Q: What is the target, and which part of it is the site?

A: It is an anti-sigma factor antagonist from Acaryochloris. The site lies near its N-terminus, spanning a strand, a helix and the adjoining loops.

Q: Here is the target sequence: MSYVVFQPADLIDGISTSELRTEVNDALADGVKTILIDLKDVTFMNSSAIGALVATLKSVRGEGGTLSLCSLSDQVRLIFELTKMDRIFDIYGDCREFMQKNSISAS

The binder is a nanobody, numbered sequentially along its chain, and it starts as: QLQLVESGGGLVQAGGSLRLSCTASGSAYRMGWFRQGPGKEREFVAVIYRFTGGAYYVDSVKGRFTISRDNAKNTLYLQMNSLKSEDTAVYYCAALGGPADEDYYWGKGTRVTVSS

A model of the two together, with the target as the first chain:
């Protein structure tokens, strides 16, 4: 199965969000259709970062792919619930749960 | 010009392990491993991105090979476990200097032979 896991160190400014979007788009161009973003190191997201993540989701879906999130901190999860982003994104507890529920080997 | 030097190839028994290294002369954006078996075309093995650690693999090596990089040392690694005879190939390090680059820079390769 062709999938990729990205683990950004932060998503606090235009540089970090641009780096993530660039690498996701490059993976799509390489034919990868299954994207997981592991947010374990991301402790906060402002509205600009959320917007960038939504734009990334749209790009992935436009190429026929899927984009999921995992390992949301309590602060980020609250923000997602308040902004209803939990209705837009497929969210998993961690990368292992994502793999299990998508029938992907965890090795 | 980005220069890439591979090391770590050798002869190993089936089921064994080997770790390849590739040192780049400067920073690179996307780095990866390709391989060419006897009488075959060069094939993709694995790639890793610079900023977010995204990595993906050809299906035949998934779960057995792990790609990693150390950006401070400009070094790319491939940990190869549970090796099979079909993994026998010359392994090439490849890199793009920046996101806009279309052509890979290539190393000269390191030979891996897996005996049964």

How should I read your answers?

A: Every structure and effect here is a model's prediction, plausible but unverified by experiment. Each trial is compared with the parent sequence, the best design up to that point.

Q: Which direction does binding move with F51V?

A: Downward, in the prediction. Valine replaces an aromatic ring in the binder's CDR2 loop with a small branched group. Neither version docks reliably, so contacts cannot explain the drop.

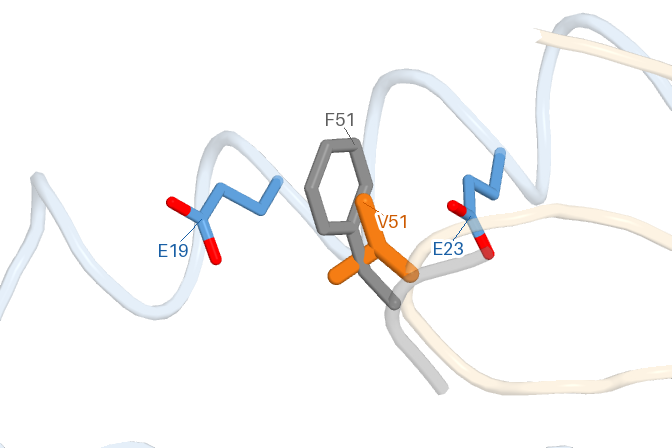
F51V near target E19 and E23, with the old side chain gray, the new one orange and target residues blue. Each close-up shows one of several predicted models, with close polar atoms joined by dashes; the text goes by what most predictions agree on, which may be fewer bonds.

Q: Is binding preserved, improved, or reduced following A55L?

A: Predicted binding is reduced. Leucine adds bulk at the end of CDR2, but without a dependable pose, crowding is only a guess.

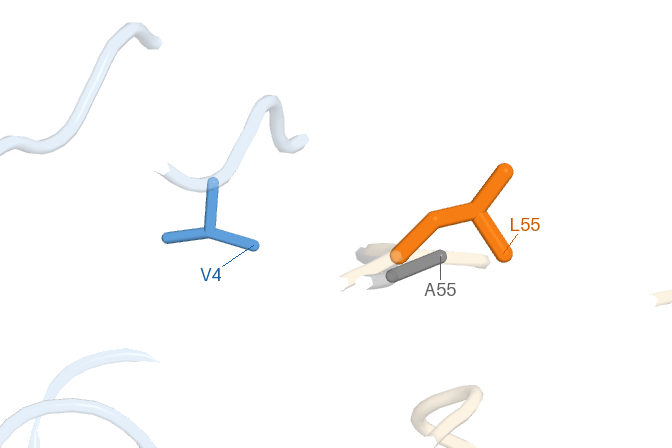
A55L with target V4.

Q: What verdict would you give F51Y?

A: Neutral; modelled binding is flat, and the parent sequence stays. This variant does settle into a pose, with Y51 against target E19 and E23 and its backbone hydrogen bonded to E23. Since tyrosine is tolerated and valine fares worse, the ring may be what matters.

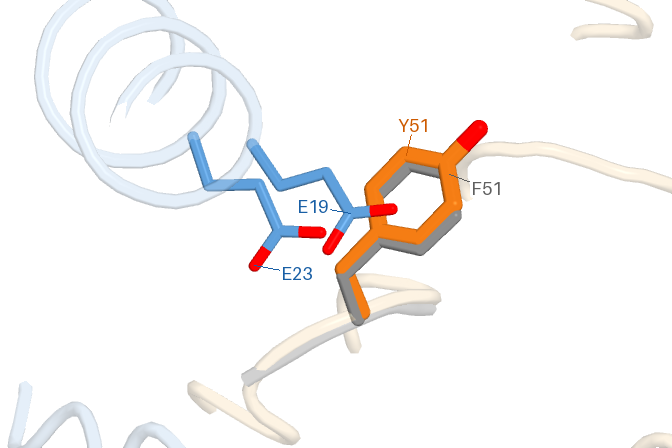
F51Y with target E19 and E23.

Q: Should R50Y be avoided?

A: Yes, predicted binding drops. The mutation removes a flexible, positive side chain from CDR2, which might matter near an acidic helix, though the placement is too uncertain to tell.

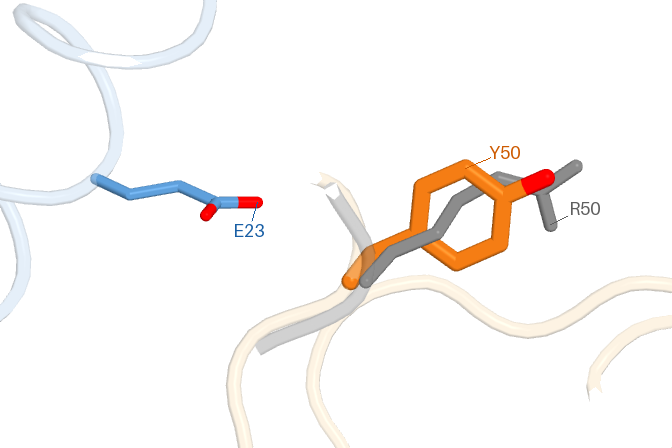
R50Y with target E23.

Q: Does the binder bind better with Y49L?

A: No, it is predicted to bind worse. Leucine keeps a hydrophobic group early in CDR2 but gives up the flat ring and hydroxyl. No trustworthy pose emerges to show why that hurts.

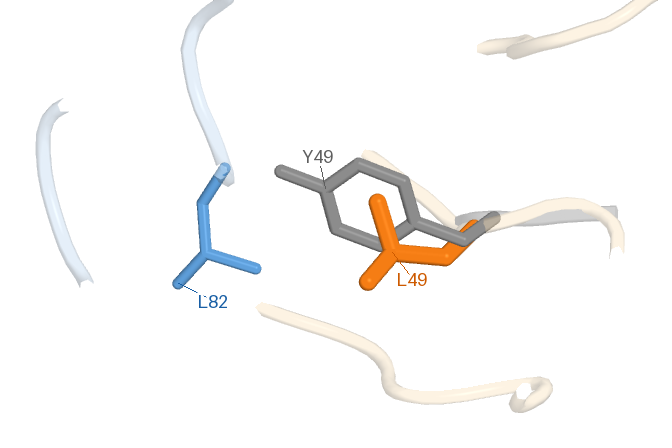
Y49L with target L82, the old binder overlaid on the new pose.

Q: T52V: good idea or bad idea for binding?

A: Neither, really. Computed binding holds steady, and the mutation is not kept. Valine swaps threonine's hydroxyl for a methyl in the middle of CDR2. The binder now has a defined pose, where V52 touches target F6, Q7, P8, L20 and E23 and hydrogen bonds to E23 through its backbone.

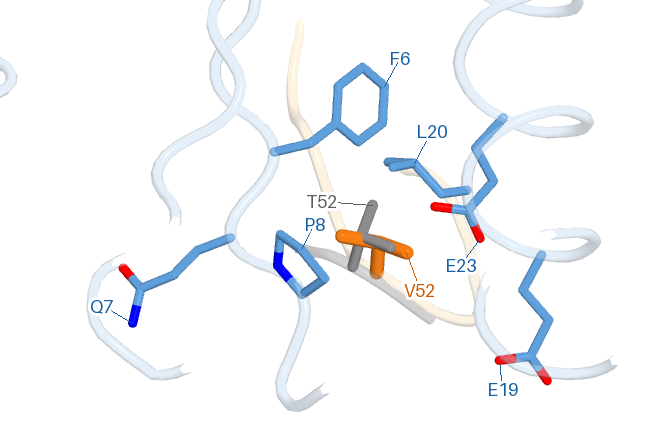
T52V with target F6, Q7, P8, E19, L20 and E23.

Q: Which way does binding move with A55T?

A: Downward, by the model, with no reliable pose to inspect. Both leucine and the polar threonine fare worse than alanine, hinting that this binder position prefers something small.

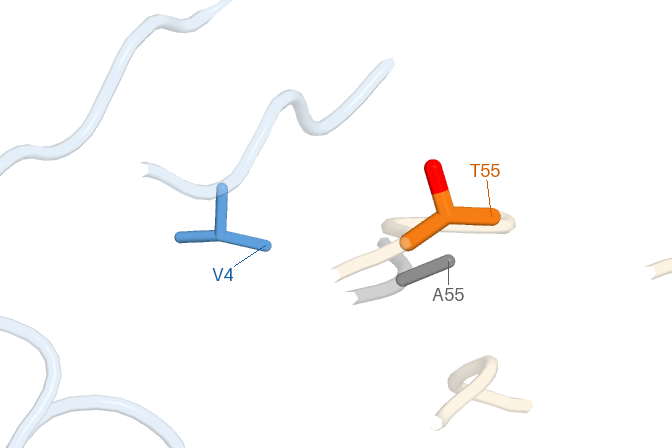
A55T with target V4.

Q: Is binding preserved, improved, or reduced following Y49F?

A: Greatly improved in the prediction, and this becomes the parent sequence. The previously uncertain binder now docks with F49 against target F6 on the strand and E23, D26 and A27 on the helix. Only a hydroxyl is removed, so burying it there is probably costly. The poorer result with leucine suggests the ring itself is useful.

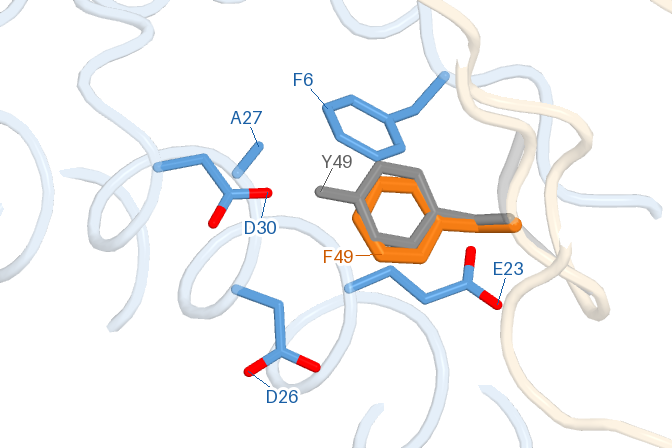
Y49F with target F6, E23, D26, A27 and D30.

Q: What is your verdict on R50S+L96K?

A: Unfavourable; expected binding goes down. Binder residue 50 only grazes target E23 as either arginine or serine, and residue 96, in CDR3, makes no lasting contact in either form. Binder F51 picks up target L20 while F49 loses target A27, suggesting a shift in CDR2. This trial alone cannot assign the blame.

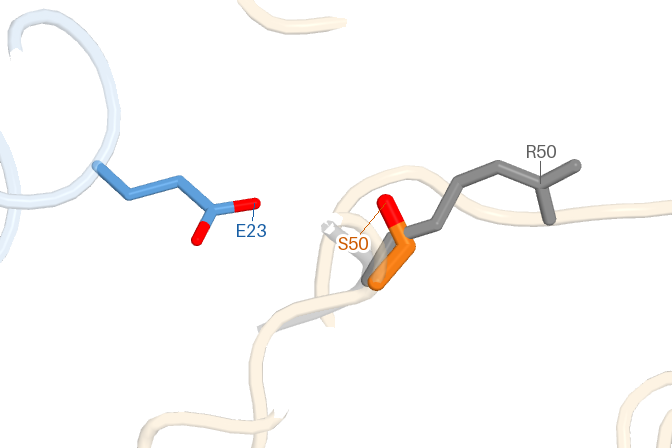
R50S with target E23.

Q: Should F51H+T52V be avoided?

A: Yes, modelled binding drops. H51 gains a hydrogen bond to target E19 but loses phenylalanine's packing against E23. V52 keeps threonine's packing partners and adds target E19, yet loses the side-chain hydrogen bond to E23 and the backbone pairing with Q7. A new backbone bond from binder G53 to target E23 apparently fails to compensate. T52V alone is neutral in the starting design, but either mutation could be responsible here.

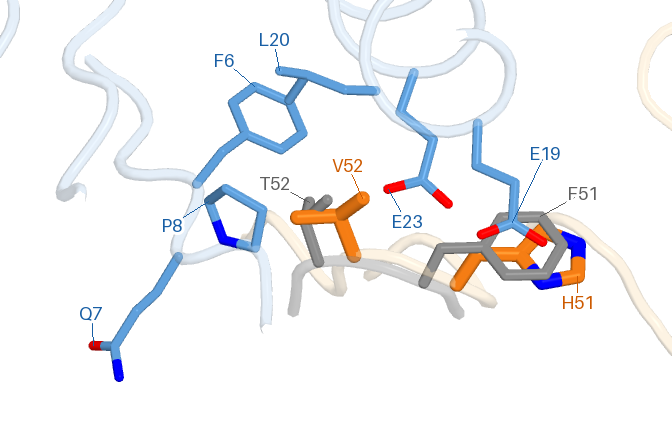
F51H+T52V with target F6, Q7, P8, E19, L20 and E23.

Q: Does the binder bind better with R30K?

A: Yes, predicted binding is better, and R30K joins Y49F in the parent sequence. Arginine and lysine at this CDR1 position both form a salt bridge with target D30. The slimmer lysine may fit more easily, but the contacts do not explain the gain.

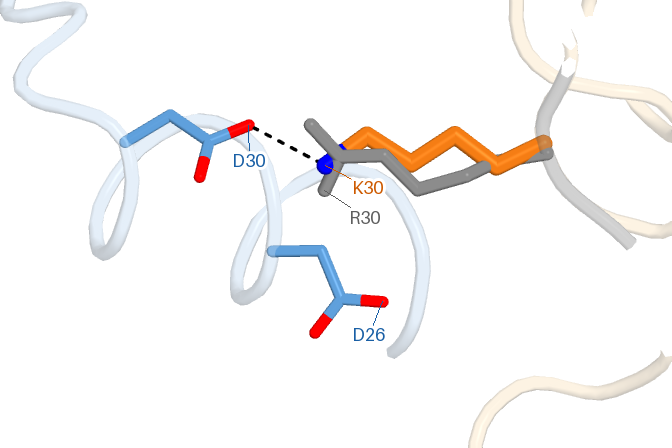
Binder R30K with target D26 and D30.

Q: T52P: good idea or bad idea?

A: Bad idea; computed binding drops sharply. Proline retains the backbone pairing with target Q7 but loses the packing against F6, P8, L20 and E23, along with both hydrogen bonds to E23. It has neither a hydroxyl nor a backbone NH to donate to that carboxylate, and its ring may also distort the loop. Binder F51 gains a contact with target L20, apparently to little benefit.

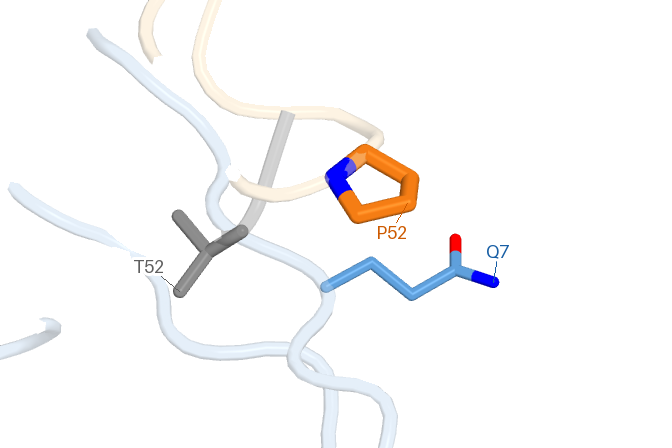
T52P with target Q7, the old binder overlaid on the new pose.

Q: Which direction does binding move with R50N+G54V?

A: Steeply downward in the prediction, and the binder no longer docks reliably. In the parent sequence, R50 brushes target E23 and G54 skims target V4, V5 and F6. Valine may crowd that strand or disrupt a turn that needs glycine, though the lost arginine could also contribute.

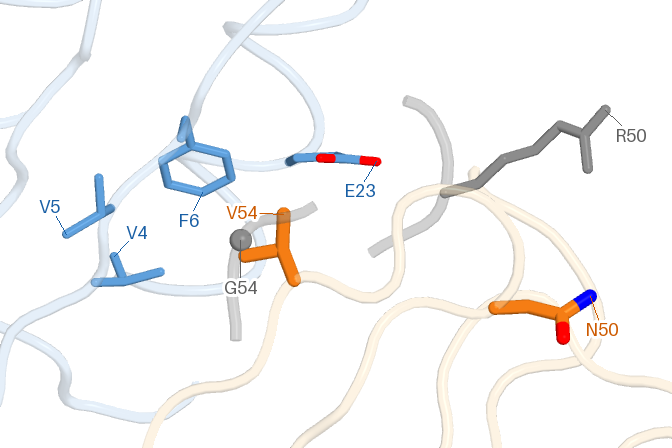
R50N+G54V with target V4, V5, F6 and E23.

Q: Is binding preserved, improved, or reduced following Y56H+G97E?

A: Improved, by the model, and both mutations enter the parent sequence. H56, just past CDR2, does what tyrosine does with a smaller ring, resting against target V4, D30 and V32 and hydrogen bonding to D30. Residue 97 in CDR3 has no stable target contact before or after, and binder F49 loses its contact with target F6. These contacts offer no clear reason for the gain, and neither mutation can take sole credit.

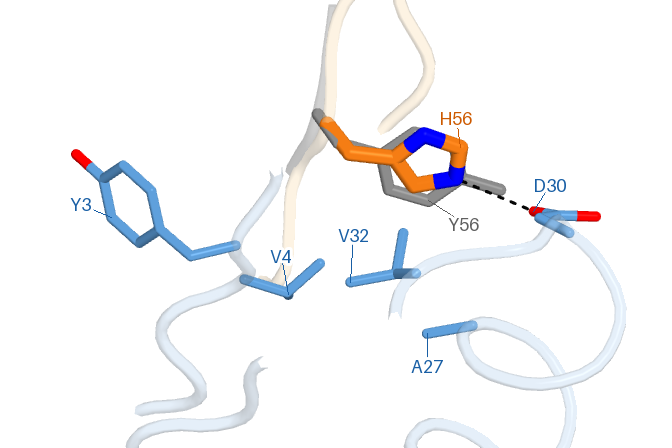
Y56H with target Y3, V4, A27, D30 and V32.

Q: What verdict would you give K30R+H56Y?

A: Unfavourable; predicted binding goes down. The restored residues keep the salt bridge and hydrogen bond to target D30. Some packing is added, as binder Y56 reaches target A27, F49 trades target A27 for F6, and T52 leans on target E23. However, hydrogen bonds disappear between binder R50's backbone and target E23, and between binder K62 and target M1's backbone. Since E97 is still present, the lysine and histidine together look preferable, perhaps because they let the binder seat better.

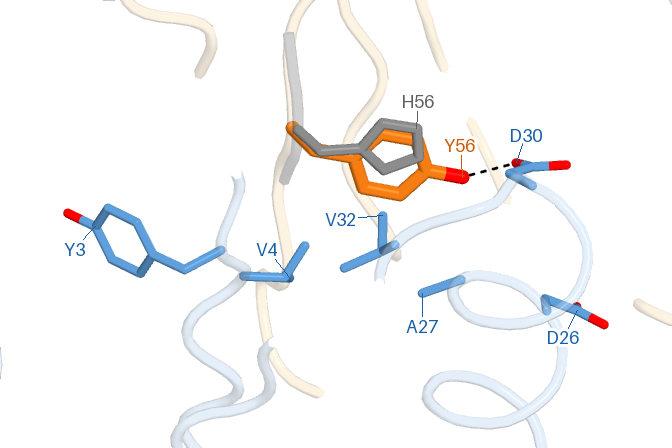
H56Y with target Y3, V4, D26, A27, D30 and V32.

Q: Should Y29R+T52F be avoided?

A: Not necessarily; it is predicted to be neutral, so the parent sequence stays. In CDR1, Y29 lies against target T22, E23 and D26 and hydrogen bonds to D26. R29 replaces all that with a salt bridge to D26, which binder K30 now also reaches. F52 loses both hydrogen bonds to target E23, but keeps the Q7 backbone pairing and extends its packing to Q7 and E19. Binder F49 regains target F6, while P99 loses target T22. Gains and losses may cancel, though neither mutation is tested alone.

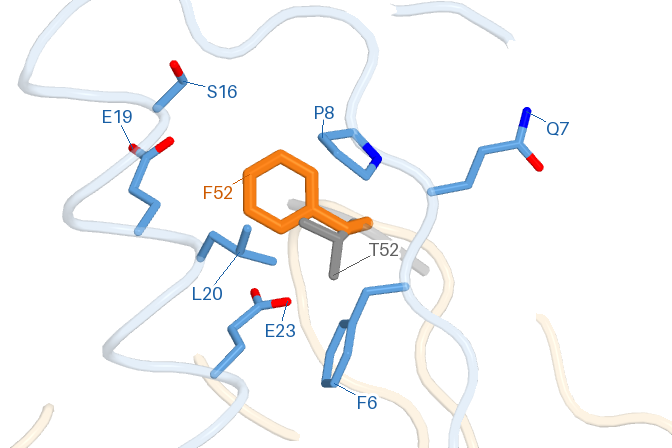
T52F with target F6, Q7, P8, S16, E19, L20 and E23.

Q: Does the binder bind better with H56F?

A: No, modelled binding is worse. Phenylalanine still covers target V4, D30 and V32 and adds A27, but it cannot hydrogen bond to D30. Binder F49 regains target F6, while the bonds from binder R50 to target E23 and binder K62 to target M1 vanish. Those two also vanish with K30R+H56Y, so histidine's compact size may matter alongside its polarity.

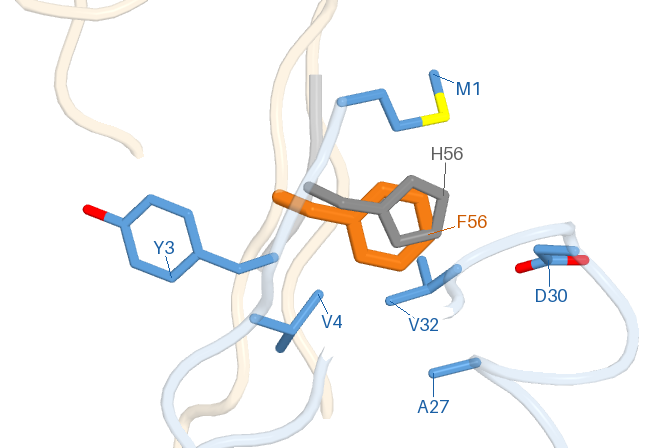
H56F with target M1, Y3, V4, A27, D30 and V32.

Q: L96K on its own: good idea or bad idea?

A: Neither, really. Expected binding holds steady, and L96 stays. Neither side chain keeps a contact with the target, although binder K30 gains packing and a salt bridge with target D26, and F49 regains target F6. This points to R50S as the likelier cause of the drop with R50S+L96K, with the caveat that the parent sequences differ.

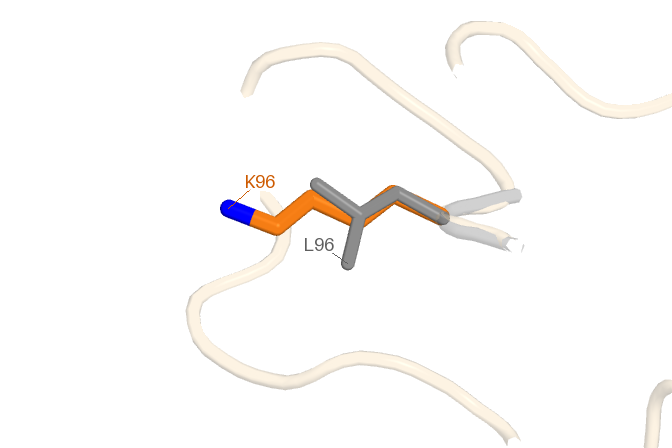
L96K, with no target residue near enough to draw.

Q: Which design comes out best overall?

A: The one carrying R30K+Y49F+Y56H+G97E. It is predicted to bind far better than the start, with a confidently modelled interface. Its sequence is: QLQLVESGGGLVQAGGSLRLSCTASGSAYKMGWFRQGPGKEREFVAVIFRFTGGAHYVDSVKGRFTISRDNAKNTLYLQMNSLKSEDTAVYYCAALEGPADEDYYWGKGTRVTVSS

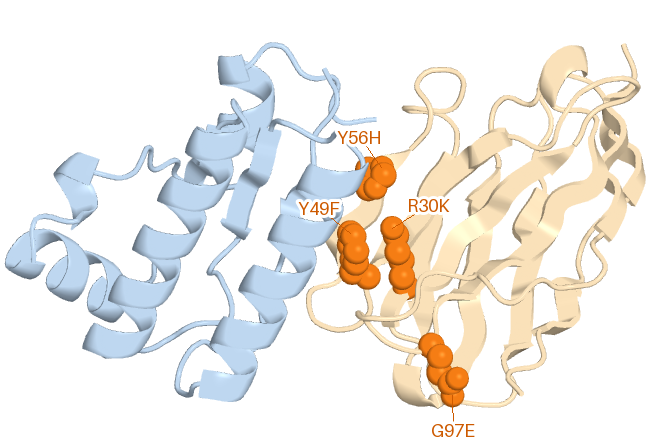
The final complex, with the target pale blue, the binder pale orange and the side chains changed by R30K+Y49F+Y56H+G97E as orange spheres.

Q: So what does this target want from a binder?

A: The predictions favour a CDR2 that packs across the strand and helix while offering hydrogen bonds to target E23. That means phenylalanine at binder position 49, a phenylalanine or tyrosine ring at 51, and threonine at 52, which combines packing with hydrogen bonding, although valine and phenylalanine are tolerated there in some settings.

Around that core, they favour partners for the target's aspartates: binder Y29 for target D26, and binder K30 and H56 for target D30. Binder K62 and P99 add contacts with target M1 and T22, while the contribution of binder E97 is unresolved.

They weigh against tyrosine or leucine at binder position 49, valine at 51, proline at 52, enlarging A55, and a purely hydrophobic ring at 56. They also favour keeping R50 and G54, though the evidence for G54 comes only from a paired mutation.